Q: The target is lumazine-binding protein from an unclassified Mesorhizobium, possibly just one domain: MRAAFHPRASIIGNFQGAVEWLSVDAYVGEVMGAGLPPNTSPNWTVASLDITGDAATVKVEDEFGTTRFTDYLSLLKIAGEWKIVIKLYHLHH

The starting nanobody, numbered sequentially along its chain, is: QVQLVETGGGLVQPGGSLRLSCTASGFIRRFTSKTWYRQAPGKQRELVAVINLRYRYTNYTDSVRGRFTISRDNTKNMVYLQMNSLKPEDTAVYYCNVGYYGSWGQGTQVTVSS

In silico complex, binder last:
Amino acid sequence: MRAAFHPRASIIGNFQGAVEWLSVDAYVGEVMGAGLPPNTSPNWTVASLDITGDAATVKVEDEFGTTRFTDYLSLLKIAGEWKIVIKLYHLHH
Amino acid sequence: QVQLVETGGGLVQPGGSLRLSCTASGFIRRFTSKTWYRQAPGKQRELVAVINLRYRYTNYTDSVRGRFTISRDNTKNMVYLQMNSLKPEDTAVYYCNVGYYGSWGQGTQVTVSS
């Protein structure tokens, strides 16, 4: 998970009525529970992908049980590797 | 910023039960995961249990799975650890933590001995 993000990436979205603007470290700590991941794998699909040169956007639909997110990822290719620089999410009800 | 107070520890016989409580004040809405850690004398602090409200799951370290249950009271800003079938190796100071930024409180001592 952490390796997919640029160290300076932001994770942004409205979580239950408040805007979050998280660093990678804060996001990983919230998601992974300090090394105790969920027992179930998330279900996810790529809804769209658009690449121009070293820049890309990806729309992803995520599902963890009854919790569903739509993620808009912005990526940049750096030193031959694609890194997420922004994750903008929408939490479904 | 976040104040953490752990209570409910004590001396118990092997096979006994305890319920730990953690009160966290301040930024409760900002933290979607709550964790319990423990530290035995001479050992590093280790993860015990997590409850994650963002993805709606709980998980446990293998040594306590099936014996400990983490839970939360939505109306009281409280996190609990129900500890059943306690063993001498569960003897430690127990700490709660909220999110990545949480400070450490004083902890609550759990001692399991006959």
């Amino acid at each position: 998970m952490r390796a997919a993000f640029h160290p300076r990436a932001s994770i942004i979205g409205n979580f239950q009525g408040a805007v979050e603007w998280l660093s990678v470290d804060a996001y990983v700590g919230e998601v992974m529970g300090a090394g105790l991941p969920p027992n179930t794998s998330p279900n996810w699909t790529v809804a769209s992908l658009d690449i121009t040169g070293d820049a890309a956007t990806v729309k992803v639909e995520d599902e963890f049980g009854t919790t569903r997110f739509t993620d808009y990822l912005s990526l940049l290719k750096i030193a031959g590797e694609w890194k997420i620089v922004i994750k903008l999410y929408h939490l479904h009800h | 910023q976040v104040q953490l107070v752990e209570t409910g520890g004590g001396l118990v016989q092997p096979g006994g039960s305890l319920r730990l409580s953690c009160t966290a004040s301040g930024f409760i809405r900002r933290f979607t995961s709550k964790t319990w850690y423990r530290q035995a004398p001479g050992k590093q602090r280790e993860l015990v249990a997590v409850i994650n409200l963002r993805y709606r799951y709980t998980n446990y370290t293998d040594s306590v799975r099936g014996r400990f249950t983490i839970s939360r009271d939505n109306t009281k800003n409280m996190v609990y650890l129900q500890m059943n079938s306690l063993k001498p190796e569960d003897t430690a100071v127990y700490y709660c933590n909220v999110g990545y930024y949480g400070s450490w409180g004083q902890g609550t001592q759990v001692t399991v001995s006959s």

A: Every structure and binding effect described here is computed rather than measured.

Q: What happens with N52L in the binder's CDR2 and G99E in CDR3?

A: The pair is computed to be unfavorable. N52 hydrogen-bonds to the backbone of target E30 and V31, which leucine's side chain cannot do, and G99 only grazes E30. The variant has no reliable pose, so the starting sequence remains the working design.

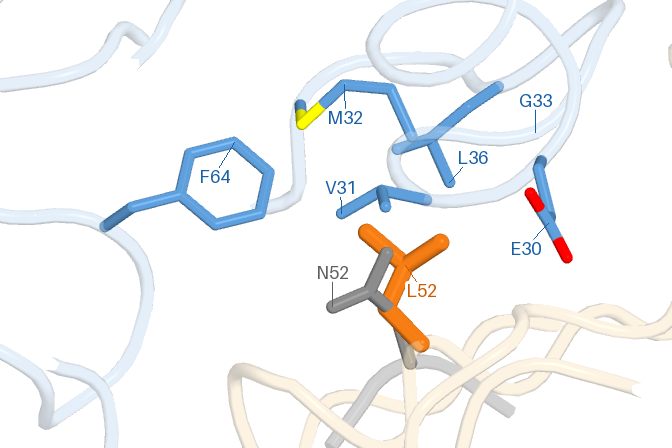
N52L near target E30, V31 and M32, with the old side chain gray, the new one orange and target residues blue. Here and below, any dashes link polar atoms that lie close in one sampled model; the discussion ignores those that don't recur across predictions.

Q: And F31D in CDR1 with N59Y in CDR2?

A: They are expected to reduce affinity greatly. F31 hardly meets target E30, while N59 hydrogen-bonds to the target's P37 backbone. Tyrosine may be too bulky there, but no dependable pose emerges to check.

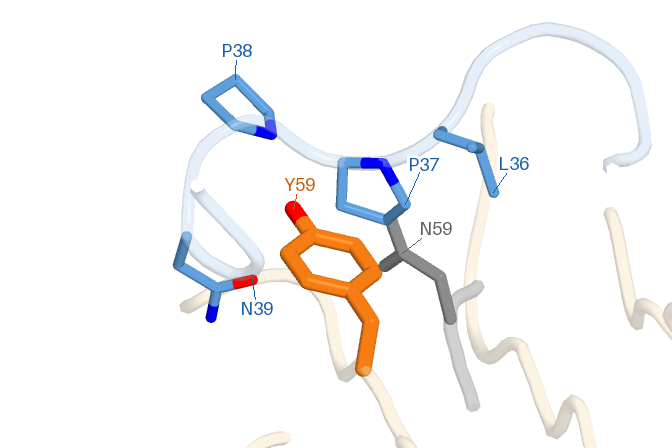
N59Y beside target L36, P37 and P38.

Q: What about F31S with R56D in CDR2?

A: This variant is predicted to boost binding and becomes the working design. S31 packs against target F15 and V31 and hydrogen-bonds to E20, suggesting that a small hydroxyl suits this spot. D56 gives up arginine's hydrogen bond to target T66. Binder R29 gains a salt bridge to target E30, while R54 loses one to E20.

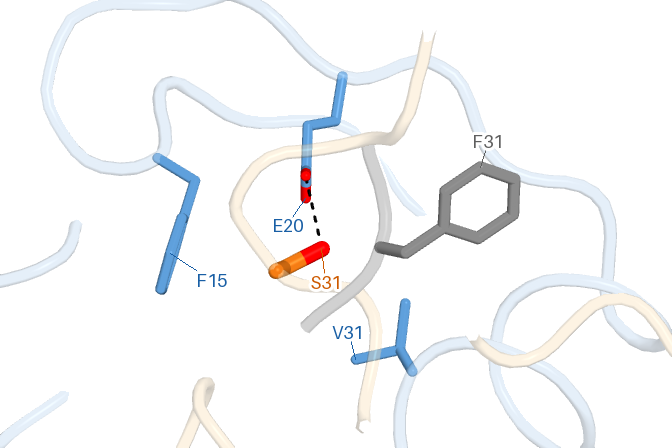
F31S near target F15, E20 and V31, with the old binder laid onto the new pose.

Q: How do Y55P and Y57W in CDR2 fare?

A: They are far inferior by the score. Y55 lies against target M32, F64 and F69, and Y57 against P38 and F64. Proline may distort the loop or tryptophan crowd it; the pose is too uncertain to tell.

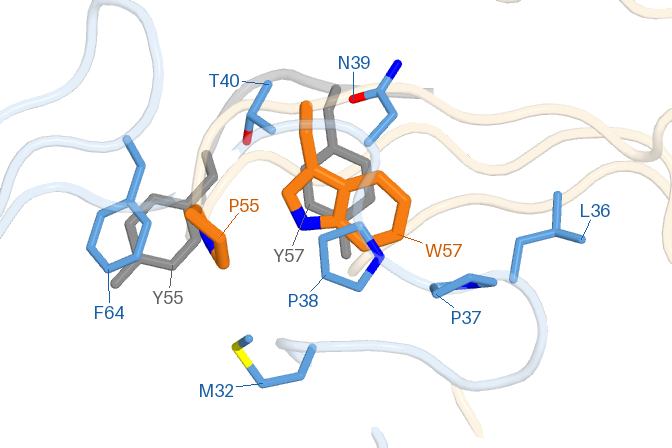
Y55P and Y57W near target M32, P38 and F64.

Q: Suppose T32S in CDR1 comes with R54N in CDR2?

A: That is expected to hurt badly, and no trustworthy pose results. T32 rests on target E30, and R54 on Y27, V31 and F69. Asparagine may be too short to span that hydrophobic patch.

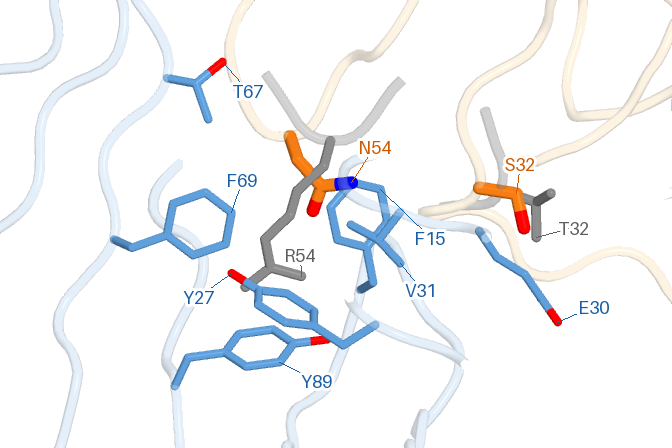
T32S and R54N near target Y27, E30, V31 and F69.

Q: What of R54L, Y57I and N59K, all in CDR2?

A: Together they are predicted to diminish binding sharply. They replace R54's long chain, Y57's ring and the N59 amide that bonds to the target's P37 backbone. With the pose unresolved, the cost cannot be divided among them.

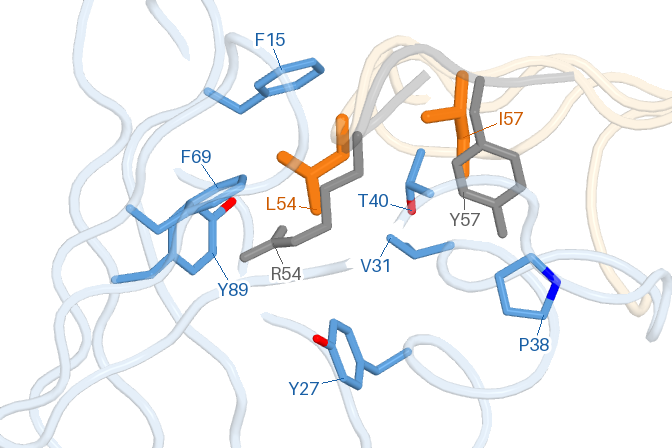
R54L and Y57I near target Y27, V31, P38 and F69.

Q: And S31F with R54A?

A: The combination is computed to be highly unfavorable, with no settled pose. Phenylalanine cannot make serine's hydrogen bond to target E20, and alanine removes most of the side chain that covers Y27, V31 and F69.

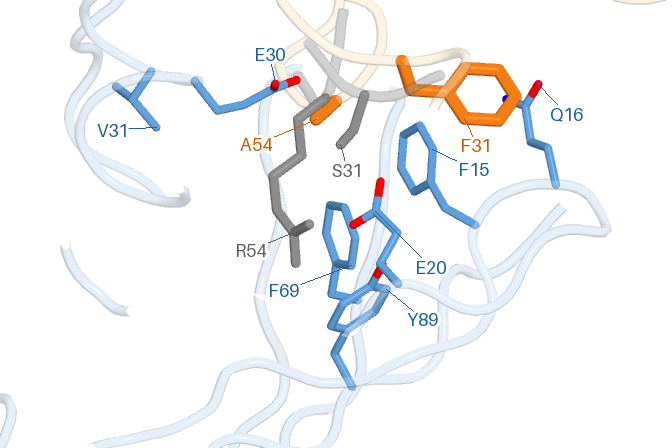
S31F and R54A near target F15, E20, V31 and F69.

Q: What do S33H in CDR1 and R54I do?

A: They are expected to reduce affinity severely. S33 hydrogen-bonds to the backbone of target E30 and V31, where histidine may not fit, and isoleucine lacks arginine's reach and charge. Both explanations are tentative without a credible pose.

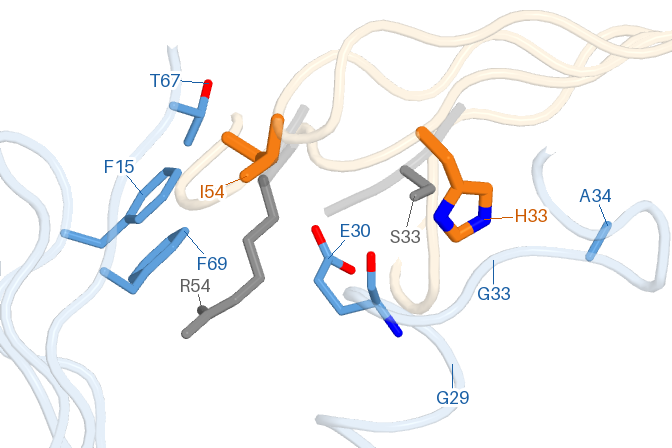
S33H and R54I near target E30, G33 and F69.

Q: How about S31F, Y55W and N59I?

A: This variant is much inferior by the score and cannot be placed reliably. It removes side chains that hydrogen-bond to target E20 and P37, and enlarges the ring lying against M32, F64 and F69.

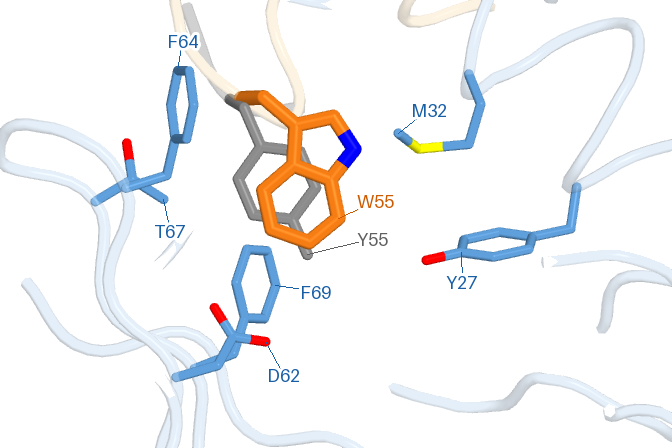
Y55W near target M32, F64 and F69, with the variant laid onto the earlier design's pose.

Q: What follows from S31Y, S33R and G99Y?

A: They are expected to hurt. Y31 keeps none of serine's contacts steadily. R33 now bonds to the target's G29 backbone and packs on G33 and A34, while Y99 leans on E30. The pose shifts, though, and binder R29 loses its salt bridge, so the added bulk seems to displace CDR1.

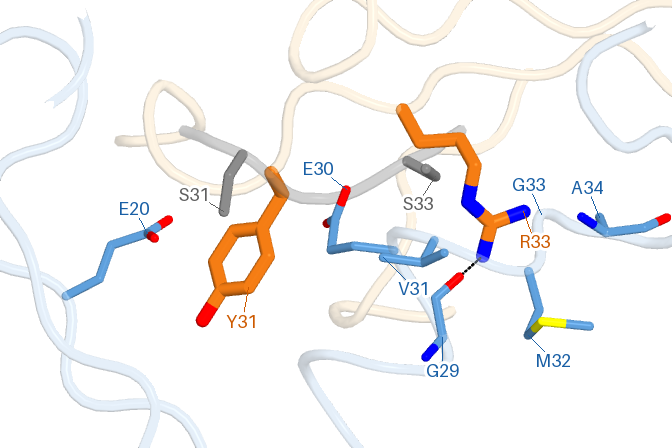
S31Y and S33R near target E20, G29, G33 and A34.

Q: And T32S with L53P in CDR2?

A: The pair is computed to be favorable and joins the working design. S32 keeps threonine's packing on target E30 and adds a hydrogen bond to it. P53, like leucine, only brushes target F15, though it might stiffen the loop. Serine's acceptance here suggests that R54N was the problem in their earlier pairing.

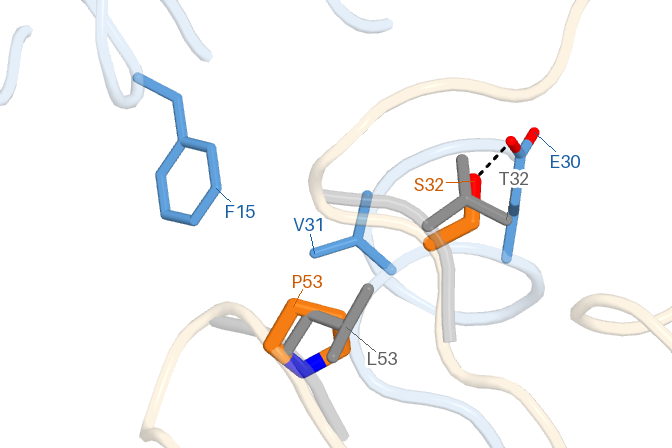
T32S and L53P near target F15, E30 and V31.

Q: What about N52L, Y55I and G99E together?

A: These are expected to enhance affinity, and all are carried forward. N52 has only faint contacts by this stage, whereas L52 packs against target M32 and A34. I55 keeps M32 and F64 but gives up F69 and a hydrogen bond to D62; E99 just grazes G35. Aliphatic side chains appear to suit the surface around M32. N52L and G99E scored worse in the starting design, so Y55I or the intervening substitutions probably make the difference.

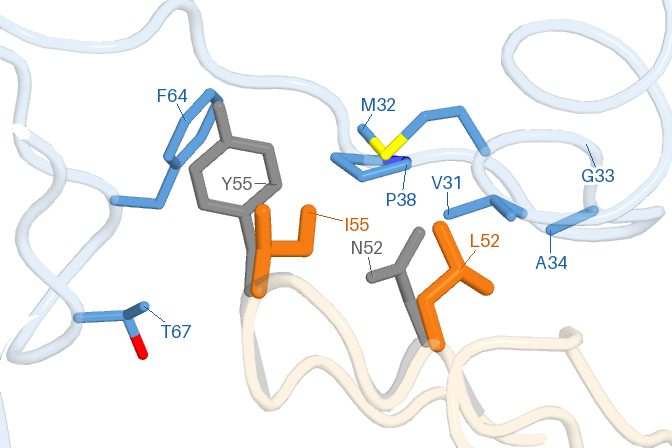
N52L and Y55I near target M32, A34 and F64.

Q: How do S33K and D56T compare?

A: They are inferior by the score. T56 gains a hydrogen bond to target T67, which aspartate scarcely reaches. K33 keeps the backbone-to-backbone bond with target E30 but loses serine's other bonds to E30 and G33. Framework L47 also leaves target G35 and L36. These losses may outweigh the gain.

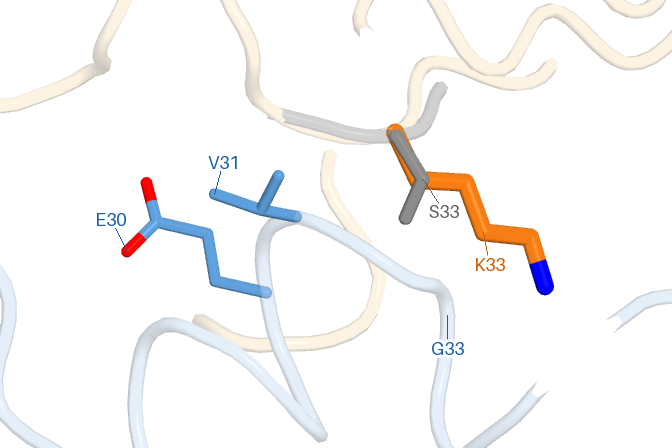
S33K beside target E30, V31 and G33.

Q: And S31D with L52I?

A: Those are predicted to diminish binding. D31 puts a negative charge beside target E20, likely replacing a hydrogen bond with repulsion. I52 keeps target M32 but trades A34 for L36. The pose moves, and binder R29 switches its salt bridge from E30 to E20.

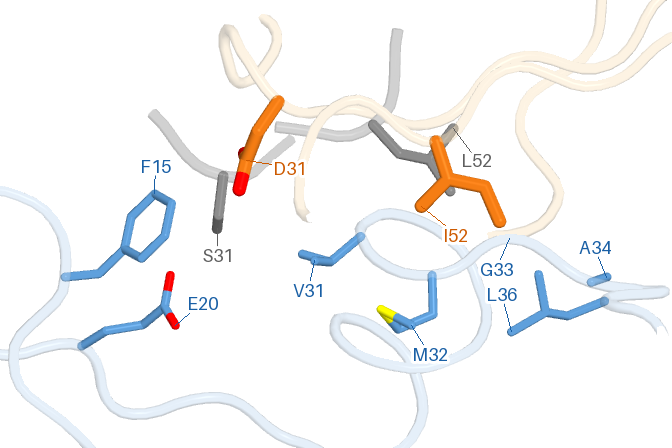
S31D and L52I near target E20, M32, A34 and L36.

Q: What happens with S31G and R54F?

A: They are computed to be strongly unfavorable, leaving the pose undetermined. Glycine has no hydroxyl for target E20. R54 now spans target F15, Y27, V31, M32 and F69, and a rigid ring may not follow the same path.

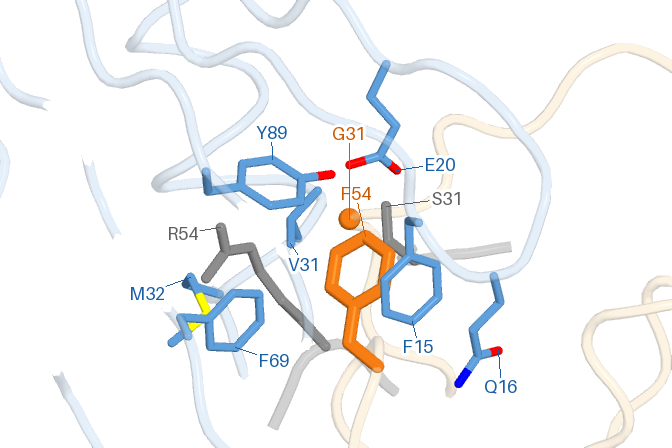
S31G and R54F near target F15, E20 and F69, with the variant laid onto the earlier design's pose.

Q: What about S31T with Y100L in CDR3?

A: A large reduction in affinity is expected. T31 retains serine's contacts, including the bond to target E20. L100 still reaches target G29 and E30 but loses D25 and A26. The tyrosine's broad cover of this helix may matter, although binder Y57 also loses a hydrogen bond and neither substitution is isolated.

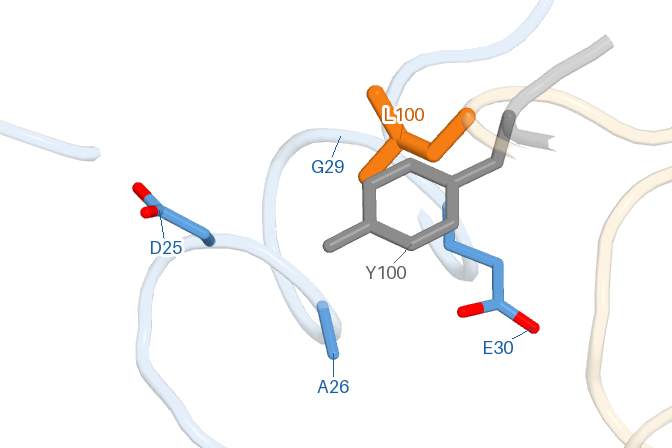
Y100L beside target D25, A26, G29 and E30.

Q: And R30S with S32D, both in CDR1?

A: These are expected to hurt considerably, and no convincing pose remains. R30 packs on target F15 and bonds to the Q16 backbone, probably beyond serine's reach. Aspartate at 32 would bring a like charge toward target E30.

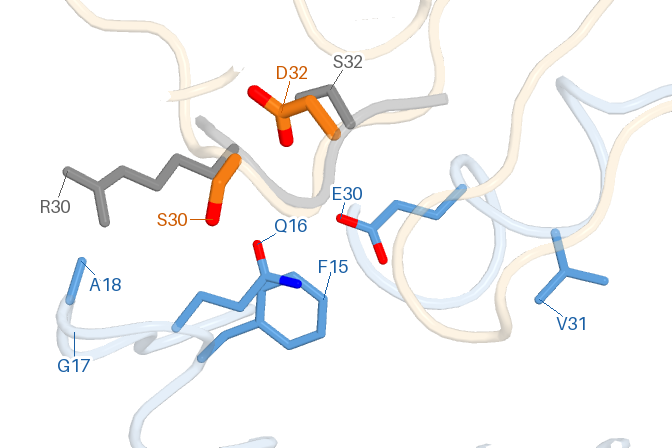
R30S and S32D near target F15, Q16 and E30.

Q: Which design comes out best overall?

A: The one carrying F31S, T32S, N52L, L53P, Y55I, R56D and G99E. It is far superior to the start by the score, with a confidently modelled interface: QVQLVETGGGLVQPGGSLRLSCTASGFIRRSSSKTWYRQAPGKQRELVAVILPRIDYTNYTDSVRGRFTISRDNTKNMVYLQMNSLKPEDTAVYYCNVEYYGSWGQGTQVTVSS

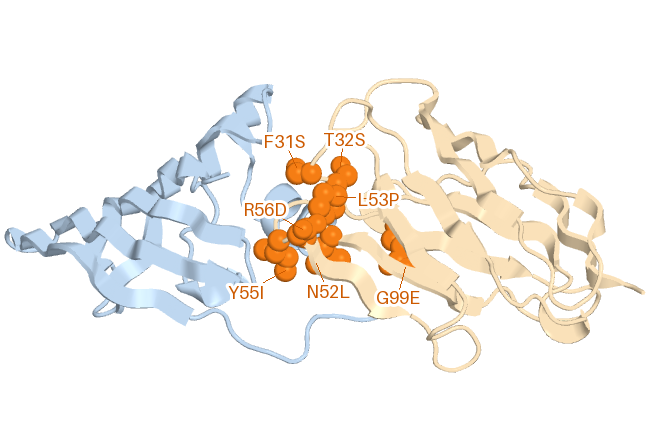
The final complex, with the target pale blue, the binder pale orange and side chains that differ from the start as orange spheres.

Q: What does this target want from a binder?

A: The predictions favor small hydroxyl side chains in CDR1, with serines at 31, 32 and 33 bonding to target E20, E30 and the nearby backbone. Beside them, binder R29 pairs with E30 and R30 lies on F15.

In CDR2, they favor a long arginine at 54 across the target's F15, Y27, V31 and F69, and aliphatic L52 and I55 around its M32. Binder Y57 and N59, with L47 and V50, hold the target's L36 to P38 loop. In CDR3, Y100 and Y101 cover the helix from target D25 to E30.

Avoid acids at binder positions 31 and 32, bulk at 31 or 33, and replacing R54, Y57 or N59. Since substitutions always come in groups, these preferences are inferences, and the one for R54 recurs most consistently.